# Substitutions in a nanobody modelled against a bacterial DUF1905 protein

The surface covered by the nanobody on its target, a bacterial DUF1905 domain-containing protein, consisted of β-strands and neighbouring loops. It presented tryptophan, phenylalanine, tyrosine and proline rings, interspersed with polar side chains.

Target sequence: MEFRFSGEIWHWRGPSPFYFVTMPEDQCRELHEVSAAVSYGWGCVPCTVTLGDTTWQTSMFPKDGRYLVPLKAKVRRAEDVDEGMVVDLRLAVSS

Starting nanobody (VHH): ELQLVESGGGLVQAGGSLTVSCAASGRTSSIVRSAWSRQAPGKERELVAGIFNTDNTVYADTVKGRFTISRDNAKNTLYLQMNSLKPEDTAMYYCAATTSFIIRSLADFDYWGQGTQVTVSG

Folding the sequences together gives this model.
């Protein structure tokens, strides 16, 4: 299944700092209805993400009823994006 | 470069409580997810509880409501509080961590401790 959304890049300051985009609430509810079938029982959701011309594999992390999409440094450099920018993501949930 | 050491296991009566700990050293800022797993003799290893770097938690159905995972980031220590213990909770308890965002199963955790034995009698 696929999702498309825009979101602001924000920085989790710690512990284990990282950059995320938060999935919109309505799409999170849709994904929650099927998450047991796709999450392998671990709470995270494996996915393939496309930002601009870059596609990579990752997992979405649950937090406060929503899902966080991690943006690793290699992707941020390739697409010249940083904290505070609004980006458009296309996301496919694996299997 | 990342090392995990469990402690706090022991013998406890059924219905009792026990806390096990996992001290992390090295590249602890790279940890994306930590977990407790367990393995009883002759059985497969199973997930008990997990915690993400963003503090969200997950539990096996067999321990929900009885076990609580937590961490103290200042001490780089992961905890598992086990309450209302049953003989079937007897197992070697292992701390695990990963620095990868791609996690499909326990086999994807890269770092493991030596284990601490928990034995529940009665």
């Amino acid at each position: 299944m696929e999702f498309r959304f825009s979101g602001e890049i924000w920085h989790w300051r710690g512990p284990s700092p990282f950059y995320f985009v938060t999935m919109p609430e309505d799409q999170c509810r849709e994904l929650h209805e099927v998450s047991a079938a796709v999450s392998y029982g671990w709470g995270c959701v494996p996915c393939t993400v496309t930002l601009g011309d870059t596609t990579w594999q990752t997992s979405m992390f649950p937090k406060d009823g929503r899902y966080l999409v991690p943006l690793k440094a290699k992707v941020r450099r390739a697409e010249d994006v940083d904290e505070g920018m609004v980006v458009d993501l296309r996301l496919a949930v694996s299997s | 470069e990342l090392q995990l050491v469990e402690s706090g296991g022991g013998l406890v009566q059924a219905g009792g409580s026990l806390t096990v700990s996992c001290a992390a050293s090295g590249r602890t800022s790279s940890i994306v997810r930590s977990a407790w797993s367990r393995q009883a003799p002759g059985k497969e290893r199973e997930l008990v509880a997990g915690i993400f770097n963003t503090d969200n938690t997950v539990y096996a159905d067999t321990v929900k409501g009885r076990f609580t995972i937590s961490r103290d980031n200042a001490k780089n220590t992961l905890y598992l509080q086990m309450n209302s213990l049953k003989p079937e909770d007897t197992a070697m308890y292992y701390c695990a961590a990963t620095t990868s965002f791609i996690i499909r199963s326990l086999a994807d955790f890269d770092y493991w401790g030596q284990g601490t034995q928990v034995t529940v009698s009665g």

All structures and binding outcomes described here were predicted computationally, and none was measured. Residues were numbered sequentially along each chain, without an antibody numbering scheme. Each design was built on, and compared with, the best one so far, called the template.

## The aromatic surface around target F61 and W42

Design 1 introduced N53M and V58F in the nanobody's second binding loop, CDR2, and I103A in CDR3. The original residues had no assignable contacts, because the starting nanobody could not be placed reliably. The design came out ahead in the prediction and became the template. M53 lay against target S16, F18, F20 and F61 and made a backbone hydrogen bond to W12, while binder F58 met target W42 and A103 had no stable partner. Nonpolar contact with these rings probably helped, although no substitution was tested alone.

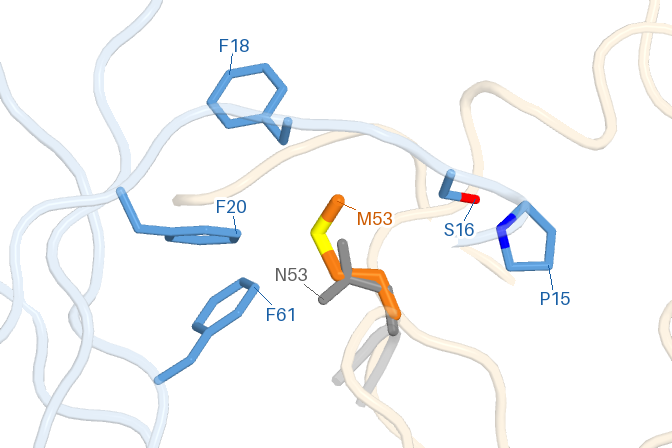
N53M near target S16, F18, F20 and F61, with the old side chain gray, the new one orange and target residues blue. In every panel, a dashed line is a polar contact in that particular model; a bond that most other predictions lack is treated as absent in the text.

Design 2 carried F101M, R104M and F109I in CDR3. F101 had contacted target F18, F61 and P70, with a backbone hydrogen bond to S59; R104 had touched target P46, and F109 target W42. The prediction put it behind the template. M101 kept the same partners, M104 moved to target Y40 and C44, and I109 lost contact. Giving up aromatic rings may have loosened the fit.

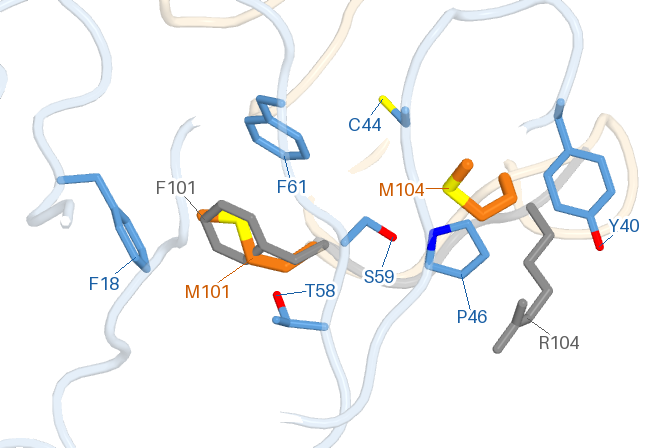
F101M and R104M with target F18, Y40, C44, P46 and F61.

In design 3, tyrosines entered CDR1 (S29Y, V32Y) and CDR2 (D55Y). S29 had made a backbone hydrogen bond to target S16, V32 had rested on target F61, and D55 had grazed target W12. This design came out far behind. No reliable complex emerged, possibly because the larger side chains crowded the interface.

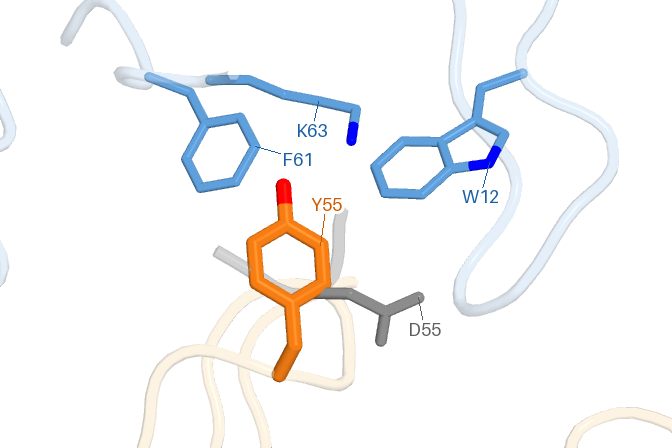
D55Y beside target W12, F61 and K63.

Design 4 paired F58I, at the contact with target W42, with F101H, at the contact with target F18, F61 and P70. It fell far behind in the prediction and could not be positioned with confidence. A smaller side chain and a more polar ring may have covered these nonpolar patches poorly.

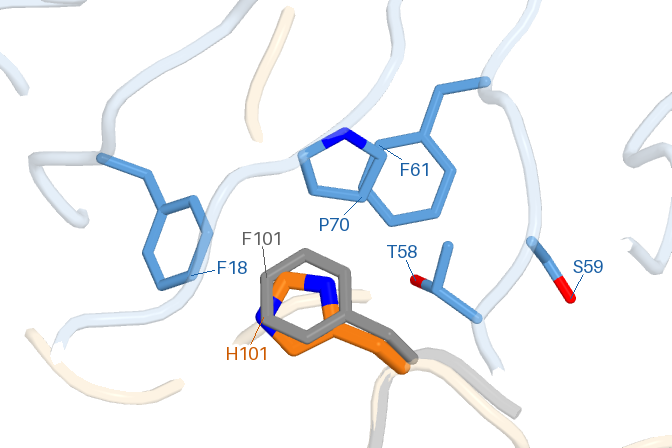
F101H among target F18, S59, F61 and P70.

## CDR1, CDR2 and the target's tryptophans

Design 5 altered CDR2 through F52D and T54V. F52 had contacted target W42, C44 and P62, and T54 had contacted target W12, F20 and K63, with a backbone hydrogen bond to the last. The design came out far ahead and replaced the template. V54 kept the threonine's interactions and added target F61, which D52 also touched. Binder N56 gained target P62, whereas F58 and R104 lost their contacts with target W42 and P46. Valine, with a methyl in place of threonine's hydroxyl, plausibly suited its aromatic surroundings. The shorter D52 may also have let the loop resettle; the effects were not separated.

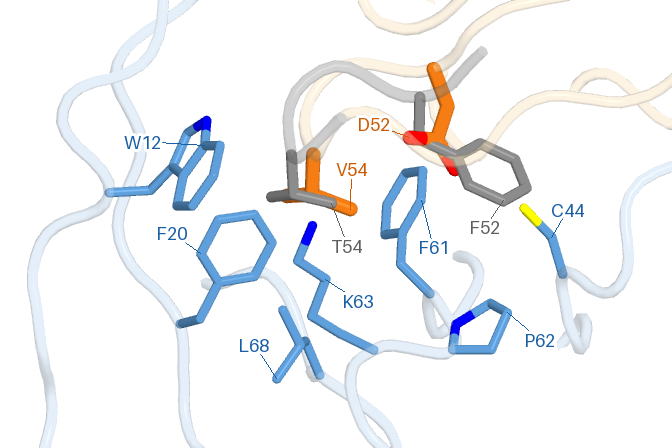
T54V and F52D with target W12, F20, C44, F61 and K63.

Design 6 combined R33F in CDR1 with G50Y and I51M in CDR2. R33 had lain against target W42, which the other two only brushed. It came out ahead, and all three substitutions were carried forward. F33 contacted target C44 and F61, Y50 covered target W42, and binder R104 regained target P46. The new rings probably complemented this nonpolar region, while M51 made no lasting contact.

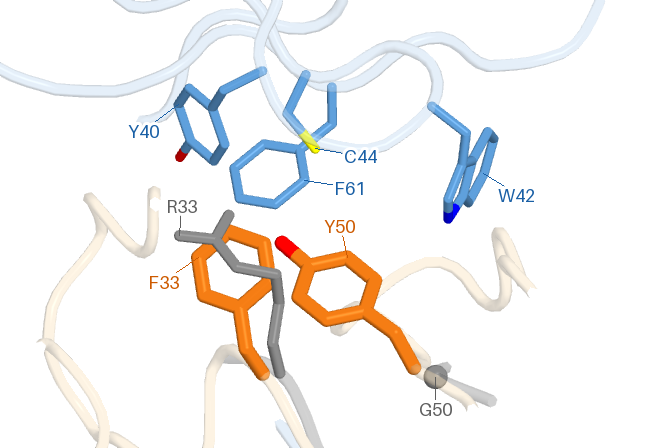
R33F and G50Y near target Y40, W42, C44 and F61.

## The target loops around S16 and Y40

Design 7 contained I31Y and the reversion A103I. I31 had grazed target S16, and A103 had formed a backbone hydrogen bond to target Y40. In the prediction it ended up behind. Y31 remained peripheral, and I103 lay on target W42 without the Y40 bond. Binder D55 gained contact with target P15, and R104 a backbone hydrogen bond to target W42. The bulkier isoleucine may have shifted CDR3 unfavorably.

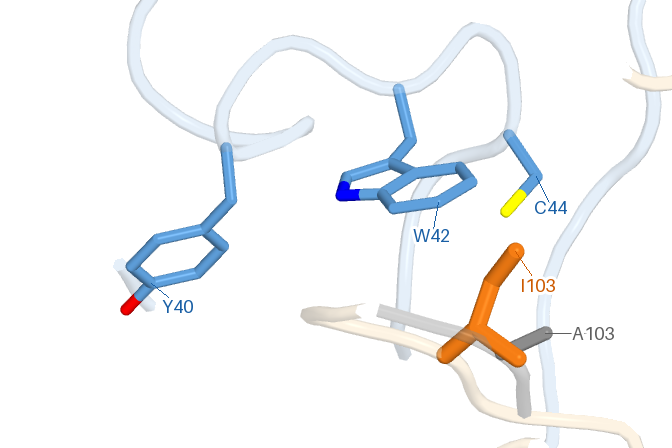
A103I beside target Y40, W42 and C44.

M53R and T57F made up design 8. M53 had sat among target F18, F20 and F61, while T57 had only skimmed target W42. The design came out behind. R53 retained F18 and the backbone bond to W12, and added a hydrogen bond to the target's S16 backbone, but lost F20 and F61. F57 found no steady partner. The polar bond probably did not repay the lost nonpolar contact.

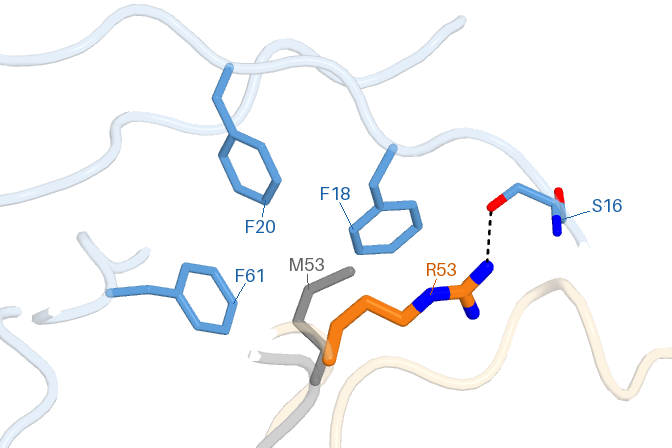
M53R with target S16, F18, F20 and F61.

Design 9 introduced F33Y, F58G and F101S. In the template, F33 touched target C44 and F61, F58 again touched target W42, and F101 lay against target F18, T58, F61 and P70. The prediction placed it far behind, without a dependable binding geometry. Removing two rings was a plausible cause, though the added hydroxyl at position 33 could have contributed.

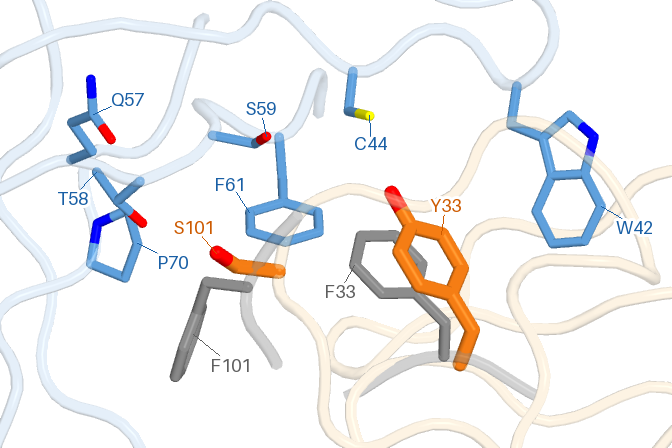
F101S and F33Y near target C44, T58, F61 and P70.

Design 10 changed CDR1 through S29L and I31L, where S29 had hydrogen-bonded to target S16 and I31 had lightly touched it. It came out far behind. L31 reached target S16 and F18, but L29 disengaged. Elsewhere, binder V32 lost target F61, F33 lost target C44, and M53 lost its bond to target W12, suggesting a disturbance that spread into CDR2.

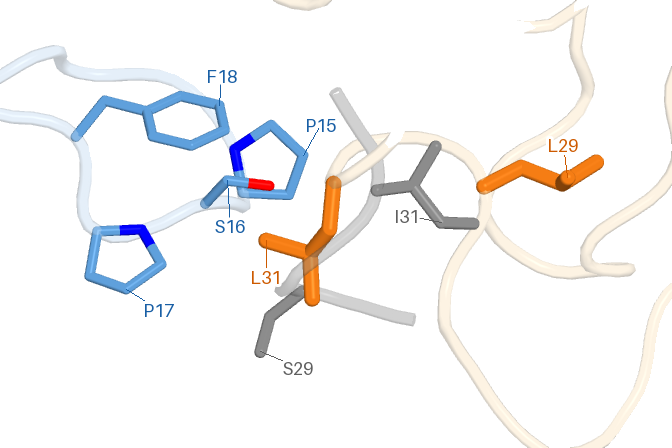
I31L and S29L beside target P15, S16, P17 and F18.

## The target strand from Q57 to K63 and its neighbours

Design 11 carried V54K, F58V and F101V. V54 had contacted target W12, F20 and K63, F58 target W42, and F101 the patch around target F61 and P70. It finished far behind the template, and its placement was uncertain. Lysine near target K63 may have been repelled, and valines would be expected to cover less surface than phenylalanines.

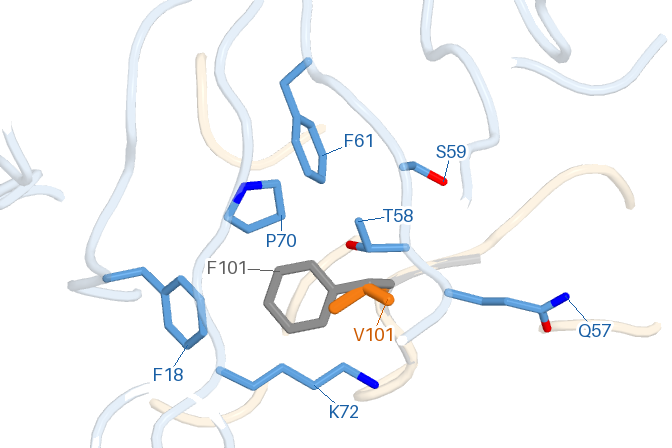
F101V laid onto the template's pose, with target F18, T58, F61 and P70.

Design 12 restored three starting residues through D52F, F58V and A103I, at positions that had engaged target F61, W42 and Y40, respectively. It came out far behind in the prediction. No trustworthy complex was obtained, so contacts could not explain the result, but at least one replaced residue evidently mattered.

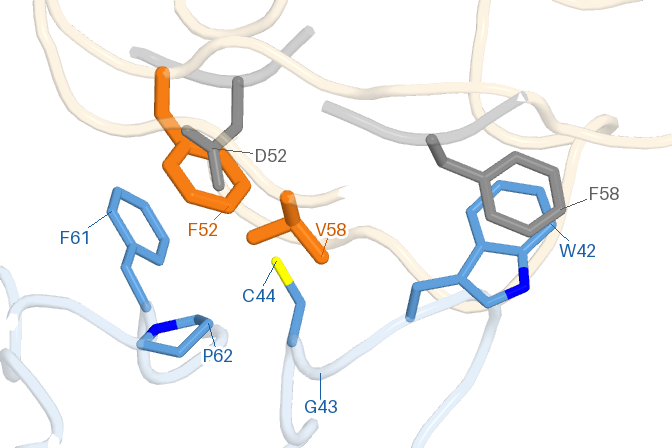
D52F and F58V with target W42, C44, F61 and P62.

Design 13 comprised S29T, T57V and F101D. S29 had bonded to target S16, T57 had brushed target W42, and F101 had covered its nonpolar patch while pairing backbone to backbone with target S59. This combination came out behind. D101 formed a hydrogen bond to target T58 and a salt bridge with K72, but lost F18, F61, P70 and the backbone pairing. T29 only skimmed target P15 through F18, and V57 had no stable contact. The new polar interactions may have compensated in part.

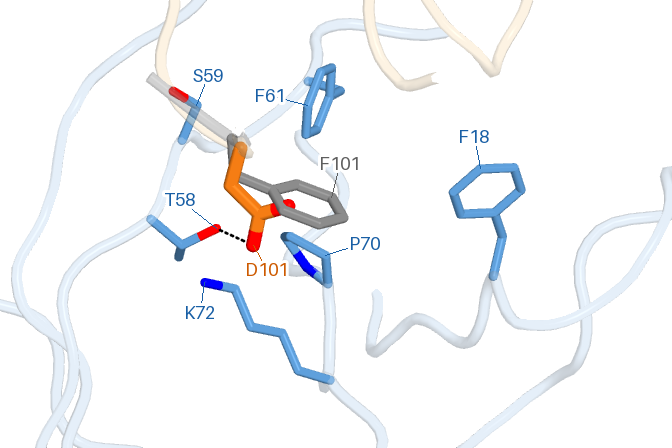
F101D among target F18, T58, F61 and K72.

In design 14, N56R and T57I accompanied F101L. N56 had touched target W42 and bonded to the backbone of P62, T57 had grazed W42, and F101 had contacted target F18, T58, F61 and P70. The design fell far behind. L101 kept the bonds to target S59 and reached K72, but lost F18. R56 bonded to the backbones of target W42 and P62, I57 made no steady contact, and R104 lost target P46. Leucine may have been a poor stand-in for a flat ring, although the CDR2 substitutions could equally have been responsible.

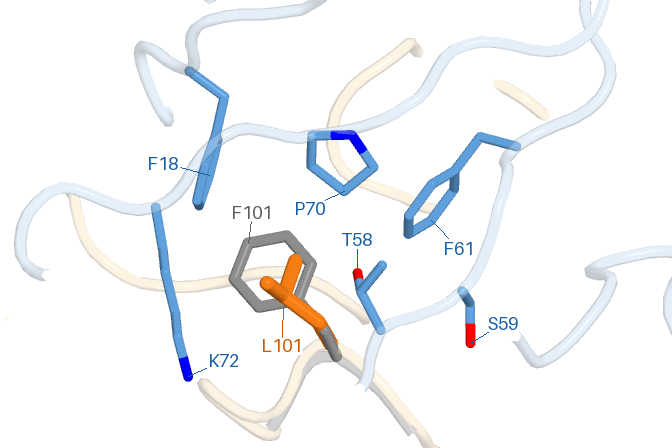
F101L with target F18, S59, F61, P70 and K72.

Design 15 introduced Y50F, V54W and R104Y. Y50 had contacted target W42, V54 target W12, F20 and K63, and R104 target Y40 and P46. The prediction left it far behind. All three positions kept these partners, and W54 added target F61 and L68. Binder M53 and A103 gained interactions with target W12 and W42, respectively. However, the backbone hydrogen bonds to target K63 and W12 disappeared, and F101 lost target T58. Tryptophan's bulk may have displaced CDR2.

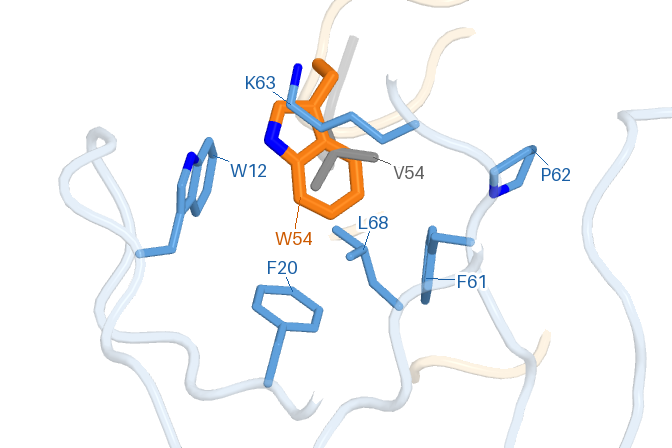
V54W among target W12, F20, F61, K63 and L68.

Design 16 combined S29V, D52I and D55V. S29 had bonded to target S16, D52 had touched target F61, and D55 had marginal contact with target W12 and K63. It came out far behind. V29 preserved the bond, I52 added target C44, and V55 settled against W12 and K63. Binder M53 and V54 nevertheless lost their backbone hydrogen bonds, and V54 lost target F20, suggesting that branched nonpolar neighbours had distorted the loop.

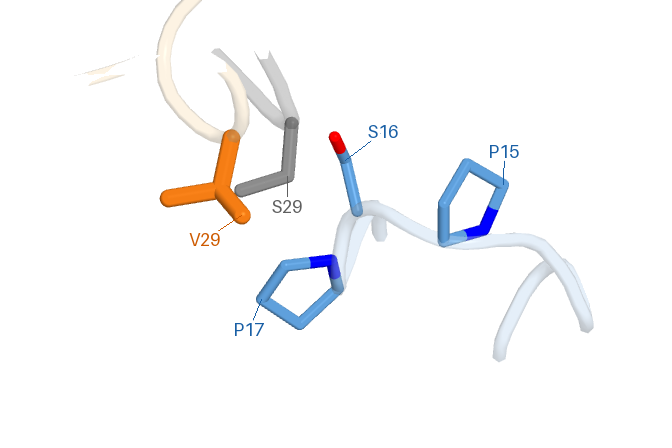
S29V beside target P15, S16 and P17.

## The interface as a whole

Design 6 was the best overall and came out far ahead of the start, with a confidently predicted interface. It carried R33F, G50Y, I51M, F52D, N53M, T54V, V58F and I103A.

Final sequence: ELQLVESGGGLVQAGGSLTVSCAASGRTSSIVFSAWSRQAPGKERELVAYMDMVDNTFYADTVKGRFTISRDNAKNTLYLQMNSLKPEDTAMYYCAATTSFIARSLADFDYWGQGTQVTVSG

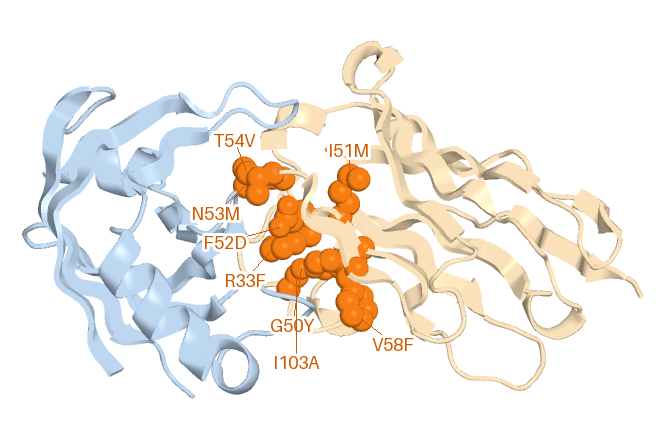
The final complex, with the target pale blue, the binder pale orange and side chains that differ from the start as orange spheres.

The predictions favored nonpolar side chains sized to fit the target's aromatic surface. In the binder, these were methionine at 53 and valine at 54 against the target's W12, F18 and F20 region, aromatic rings at 50 and 58 against target W42, and phenylalanines at 33 and 101 around target F61. Aspartate at 52 and small residues at 29 and 103 accompanied them, along with backbone hydrogen bonds to target W12, S16, Y40, S59 and K63. Because substitutions were always combined, these individual preferences remained inferences.

The predictions disfavored designs that replaced binder F101 or F58, placed a positive charge at 53 or 54, or added bulk at 29, 52, 54 or 103. Extra contacts did not put a design ahead when the backbone hydrogen bonds of CDR2 were lost.